Engineer: The target is a TIGR01841 family phasin from Pseudomonadaceae: MSFIEPEKLQNAQKSYLDLLQQVNSAVFSGVEQLSQLQFKALRTASEEQFDNLGKLLSVRDPQSFAQLQSSLFQPTAQAERLSEFNRQVYEVLSGTQSEISRLAEQQVEAGARQVQDMVEVIAKNAPAAAEPAVTVLKSAVESAGTVYGNAQKAAKQAAEMAESGMAAATSAAGQASRNATQAAGAAQ

The starting design is a 93-residue minibinder: SELIESIVSIIQKLAERLQETAEDHIEEFISLFPELSDDDDDDDDDDRISKIKEKFLEFASDQIKRIEEIAEELQKAIKLLQALSDEIKDDSS

Backbone model:
Amino acid sequence: MSFIEPEKLQNAQKSYLDLLQQVNSAVFSGVEQLSQLQFKALRTASEEQFDNLGKLLSVRDPQSFAQLQSSLFQPTAQAERLSEFNRQVYEVLSGTQSEISRLAEQQVEAGARQVQDMVEVIAKNAPAAAEPAVTVLKSAVESAGTVYGNAQKAAKQAAEMAESGMAAATSAAGQASRNATQAAGAAQ
Amino acid sequence: SELIESIVSIIQKLAERLQETAEDHIEEFISLFPELSDDDDDDDDDDRISKIKEKFLEFASDQIKRIEEIAEELQKAIKLLQALSDEIKDDSS
């Protein structure tokens, strides 16, 4: 009589397949969100282009035409739009990465728990002569859990640092754009 | 027994693979940020987002591959633990 049932192995395989399906869904959702951001940006740019053309066609003299054309293509407004677009892209990438990481963590934690449970059952039923070998096995499982936990903490800390750096860079770009707009205004 | 030694070896290799996966995940995710902040000023926004989507799909594919490798090692460990359980039953009967 087996202490560990074949049904548990079968359930682990099914759970793994469900995980792969969820990861694929998260990836597809992320790509879909990026495509939606791209389409929205294209539509907004197209609408502004036609609006600007309408304004230019309404102007009767060349000097006003040149002034209007110059003002419509100010680089500071484009920089702010680009900064906001980059922020939205980053949020999609970070959100999708977090979902993939969460699903992978769930799989590893579930698998580790199953292995630990099986080792405990084996240890409970092992003859005394096997106790030293079973002790080594339990120690190996515990050590693997510690290594993974430490690596997981380091990964989360590094990801948070990278997210903070991107947020700071985006904020600095927005401030530089506002400062440039103020400087241009003052020079007039 | 030699079966136990094999299981311990597999568990140790799994721990190493888990650590490598965490470290590579960080490095690969961080590498996406230079693409977003790069001063390559010749690219269109459409070209940038297409490159970002391509890099992200590559990142996701690598993560899926790592998940598959971990699942394979975990299944191997589970099969050997089952064999150990059967061996103990035979010895104790």

How does it sit?

Analyst: Its first helix follows the target's Ala133 to Met166 stretch, its second crosses the target's Tyr16 to Gln38 stretch, and both meet the target's central helical region. All structures and binding effects here are computed, so experiments might disagree. Throughout, changed residues are the binder's and their partners are the target's.

Engineer: The first step is I67M with A77L. Ile67 touches Ala104, while Ala77 has no steady partner. Does predicted affinity rise?

Analyst: Yes, greatly, making this the running best. Met67 adds Leu20, Val23 and Gln107, plus backbone hydrogen bonds to Tyr16 and Gln107, while Leu77 reaches Val115. Both longer side chains probably fill empty space.

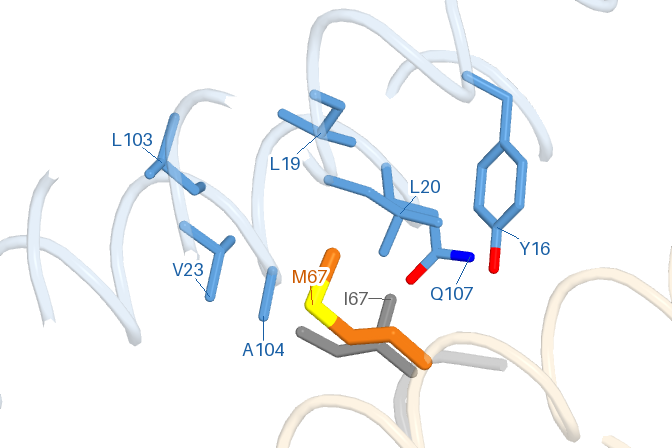
I67M near target Leu20, Val23, Ala104 and Gln107, with the old side chain gray, the new orange and the target blue. Here and below, any dashes link polar atoms that lie close in one sampled model; some don't hold up in repeat predictions, and the text doesn't count them.

Engineer: Phe59 grazes Gln97 and Ile100, and Leu74 rests on Gly111. Characterise F59L with L74S.

Analyst: Predicted binding is impaired. Neither replacement keeps a steady contact, perhaps because both are too short.

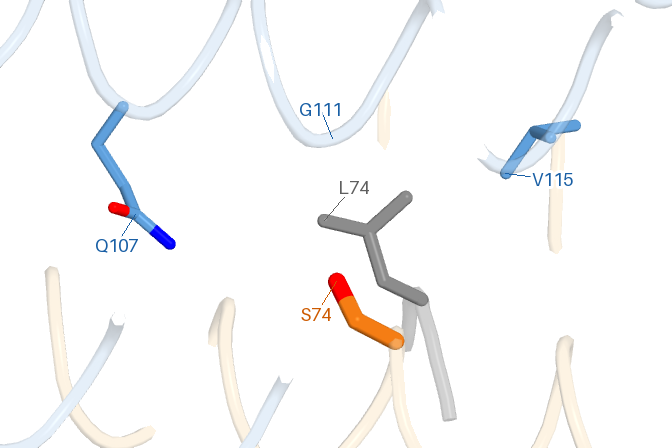
L74S near target Gln107, Gly111 and Val115.

Engineer: Ile7 touches Leu137, and Ile49 meets Gln38 and Phe85. Does binding survive I7R and I49K intact?

Analyst: No, it is predicted to weaken sharply, with no reliable placement. Charges probably suit these largely nonpolar patches poorly.

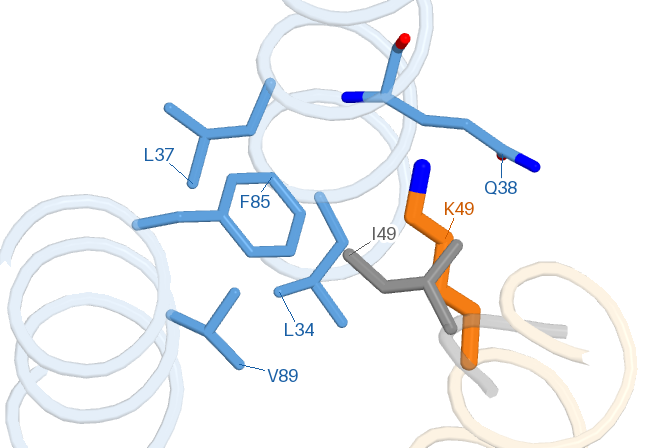
I49K, overlaid on the earlier pose, near target Leu34, Gln38 and Phe85.

Engineer: Phe56 contacts Val27, Val31, Leu93 and Thr96, while Ser85 brushes Ile122. How would F56Q with S85D compare with the running best?

Analyst: Much lower predicted affinity. Gln56 keeps Leu93 and hydrogen-bonds to Thr96 but loses both valines, and Asp85 puts charge against Ile122. Either could spoil hydrophobic packing.

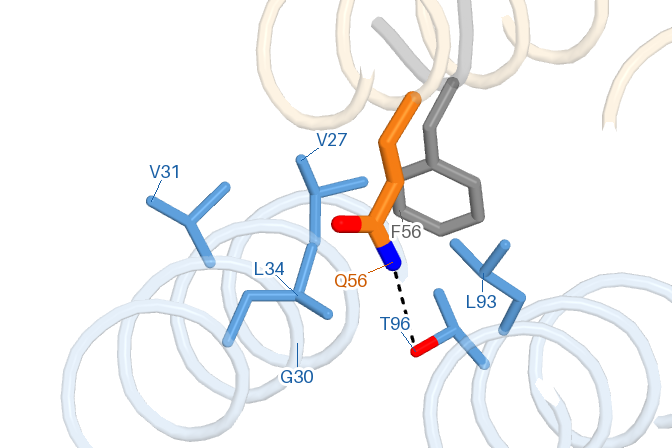
F56Q near target Val27, Val31, Leu93 and Thr96.

Engineer: Asp46 hydrogen-bonds to Gln38 and touches Leu42. Leu77 and Leu81 share Val115, with Leu81 also on Met118 and Ile122. Do D46A, L77R and L81V raise affinity?

Analyst: No, predicted affinity plunges and the pose becomes uncertain. Adding charge and removing bulk beside Val115 may both hurt.

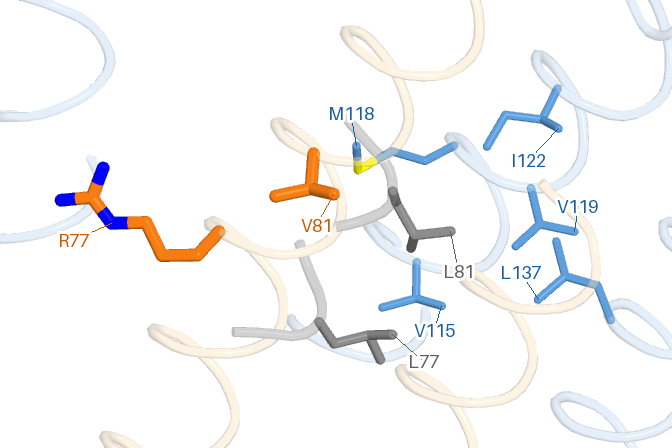
L81V and L77R, overlaid on the earlier pose, near target Val115, Met118 and Ile122.

Engineer: What about S37D, Q63K and L81W? Ser37 has no steady partner, Gln63 touches Ile100, and Leu81 sits as before.

Analyst: Modelled binding is severely impaired, without a dependable pose. Tryptophan may overcrowd a leucine-sized space, though two new charges complicate that reading.

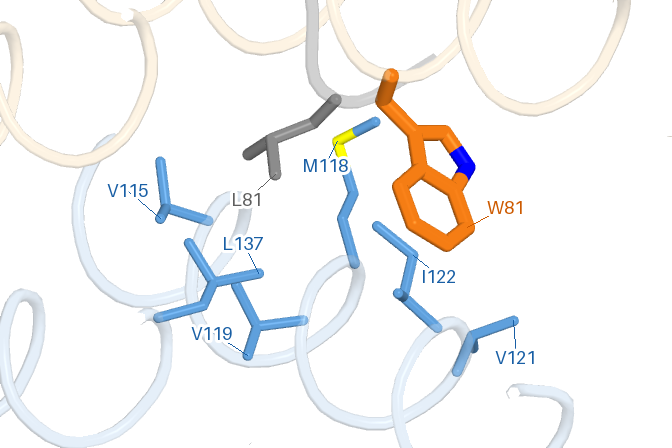
L81W, overlaid on the earlier pose, near target Val115, Met118 and Ile122.

Engineer: Ile7 touches Leu137, Leu18 meets Val108 and Tyr148, and Gln19 meets Val147 and Ala151. Does binding withstand I7V, L18W and Q19W?

Analyst: No, predicted binding falls steeply and the placement is unclear. Adjacent tryptophans may be too bulky between these helices.

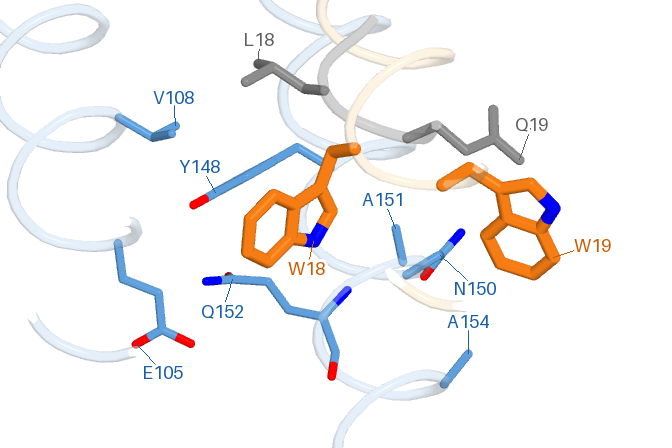
L18W and Q19W near target Val108, Tyr148 and Ala151.

Engineer: Ile64 touches Val23, and Ala71 touches Tyr16. Imagine changing only these, through I64L and A71V.

Analyst: Expected affinity is lower. Both keep their partners and Val71 adds Gln107, but the binder's Met67 loses its packing and hydrogen bond there. Branched valine may disturb that arrangement.

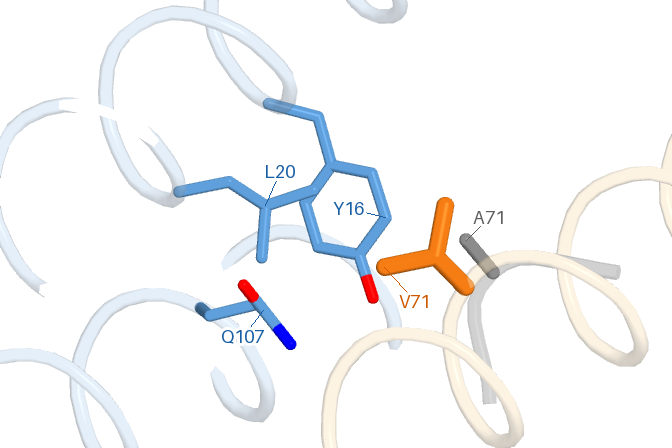
A71V near target Tyr16, Leu20 and Gln107.

Engineer: Leu18 lies against Val108 and Tyr148, Asp45 has no steady contact, and Ile52 touches Leu93. Are L18G, D45A and I52E a gain?

Analyst: No, a large predicted loss, with no trustworthy pose. Glycine removes packing and tends to loosen helices, while glutamate probably fits poorly against Leu93.

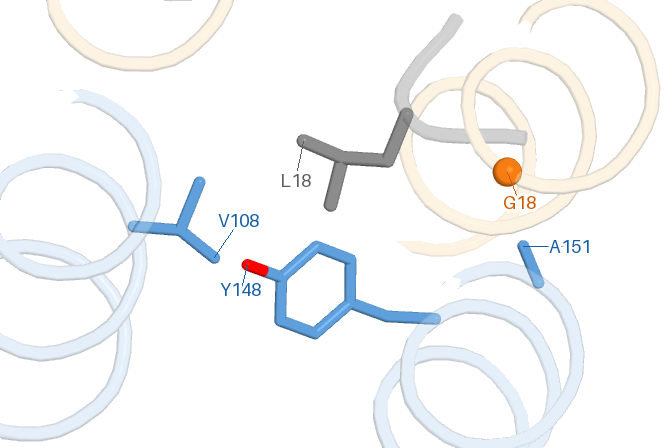
L18G, overlaid on the earlier pose, near target Val108 and Tyr148.

Engineer: Ile26 covers Ala155 and Ala158, and Leu74 covers Gly111. Characterise I26A with L74F.

Analyst: Predicted binding is essentially unchanged. Ala26 gives up Ala158, while Phe74 adds Ala112 and Val115, so the changes may offset each other.

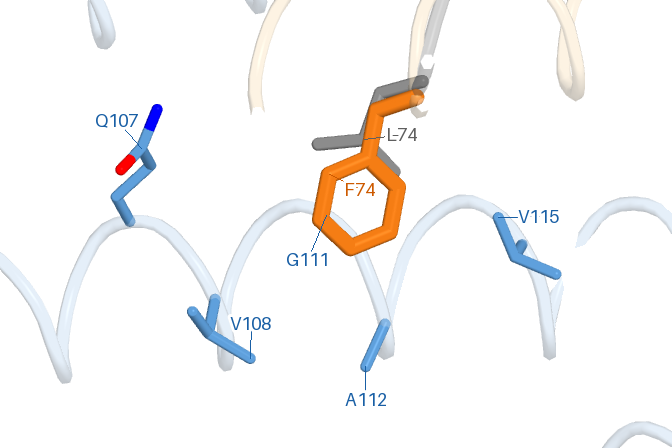
L74F near target Gly111, Ala112 and Val115.

Engineer: Leu36 touches Val89, Tyr90 and Met166, with a backbone hydrogen bond to Asn86. Asp46 meets Gln38 and Leu42, and Gln82 skims Met118. Does binding survive L36Q, D46L and Q82M?

Analyst: Yes, about intact in the prediction, though the running best stands. Gln36 loses steady contact, Leu46 keeps both partners, and Met82 finds Pro6. Gains and losses, including some elsewhere, may balance.

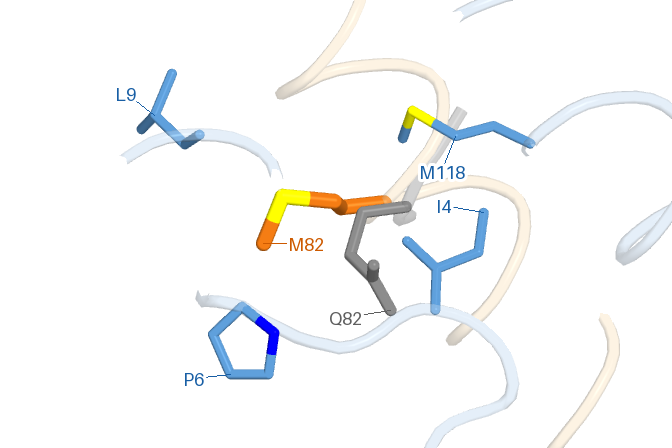
Q82M near target Ile4, Pro6 and Met118.

Engineer: Gln19 touches Val147 and Ala151, Phe33 touches Tyr90 and Ala162, and Asp45 is free. How would Q19M, F33Y and D45T compare?

Analyst: Far lower predicted affinity. Met19 loses Val147, yet Tyr33 adds Met166 and Thr45 reaches Phe85. These contacts don't explain the drop.

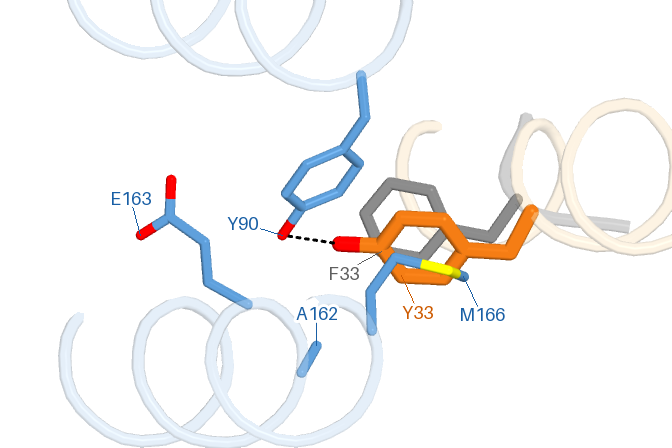
F33Y near target Tyr90, Ala162 and Met166.

Engineer: Ala71 sits on Tyr16, and Ser85 only just reaches Ile122. Do A71N and S85L increase affinity?

Analyst: Yes, predicted affinity improves, and both join the running best. Asn71 keeps Tyr16, while Leu85 lies against Val121, Ile122 and Asn125. That added hydrophobic coverage is a plausible cause, though neither change appears alone.

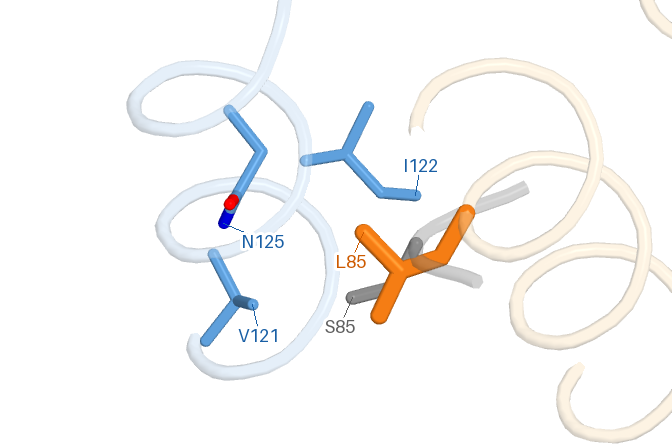
S85L near target Val121, Ile122 and Asn125.

Engineer: Ala15 meets Ala144 and Val147, Leu32 touches Leu93, and Ile49 contacts Leu34, Gln38 and Phe85. Characterise A15L, L32H and I49Y.

Analyst: Greatly impaired predicted binding. Leu15 keeps its partners, His32 loses Leu93, and Tyr49 trades Phe85 for a hydrogen bond to Ser35, which the binder's Lys53 loses. Contacts near position 15 also disappear, suggesting that added bulk pushes the helices apart.

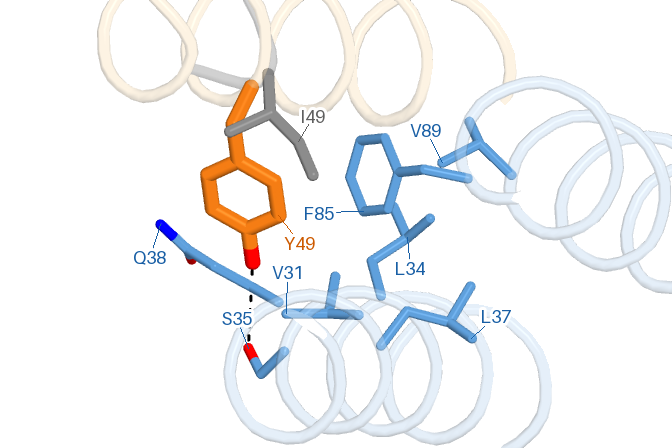
I49Y near target Leu34, Ser35, Gln38 and Phe85.

Engineer: Ile4 touches Ala133, and Phe59 touches Gln97. Does binding survive I4F and F59K intact?

Analyst: No, it weakens in the model. Phe4 adds Val136, but Lys59 has no steady contact. Both steps replacing Phe59 fare worse, hinting that its ring matters, though each includes another change.

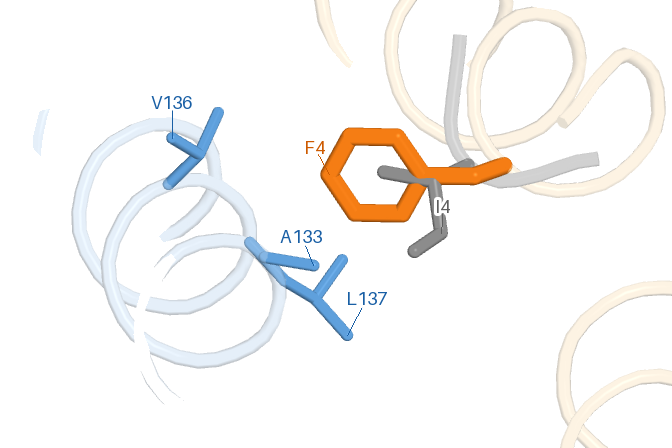
I4F near target Ala133, Val136 and Leu137.

Engineer: Leu18 touches Val108 and Tyr148, and Phe33 now meets Tyr90 and Met166. Arg48 lies on Phe85 and hydrogen-bonds to Asn86. How would L18M, F33L and R48K compare?

Analyst: Higher predicted affinity, so all three carry forward. Met18 adds Ala144, Leu33 keeps only Tyr90, and Lys48 keeps only the Asn86 bond. Flexible methionine may fit this space better, but the effects are inseparable.

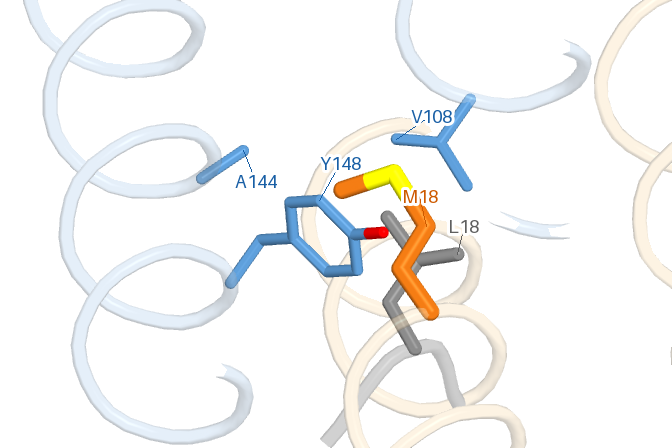
L18M near target Val108, Ala144 and Tyr148.

Engineer: Which design is best overall?

Analyst: That last one, carrying L18M, F33L, R48K, I67M, A71N, A77L and S85L. Its modelled interface is confident, and it is predicted to bind far better than the start: SELIESIVSIIQKLAERMQETAEDHIEEFISLLPELSDDDDDDDDDDKISKIKEKFLEFASDQIKRMEEINEELQKLIKLLQALLDEIKDDSS

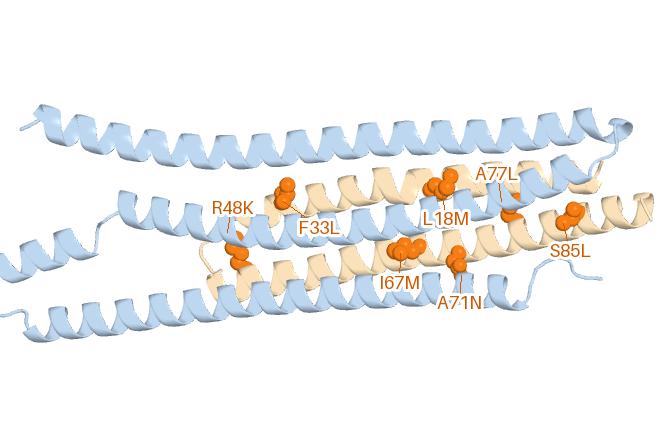
The final complex, with the target pale blue, the binder pale orange and the changed side chains as orange spheres.

Engineer: What does this target want from a binder?

Analyst: With the caveat that every step combines changes, the predictions favor long hydrophobic faces on both helices. They favor flexible methionines at binder positions 18 and 67, against the target's Tyr148 and Val23 respectively, and leucines at 77, 81 and 85 along its Val115 to Ile122 stretch. They also favor phenylalanine at binder positions 56 and 59, isoleucine at 49 and 52, leucine or phenylalanine at 74, and a small residue at 15. The binder's Lys48 and Lys53 supply hydrogen bonds to the target's Asn86, Ser35 and Gln38. They disfavor charges against hydrophobic patches, glycine at binder position 18, and tryptophan at 18, 19 or 81.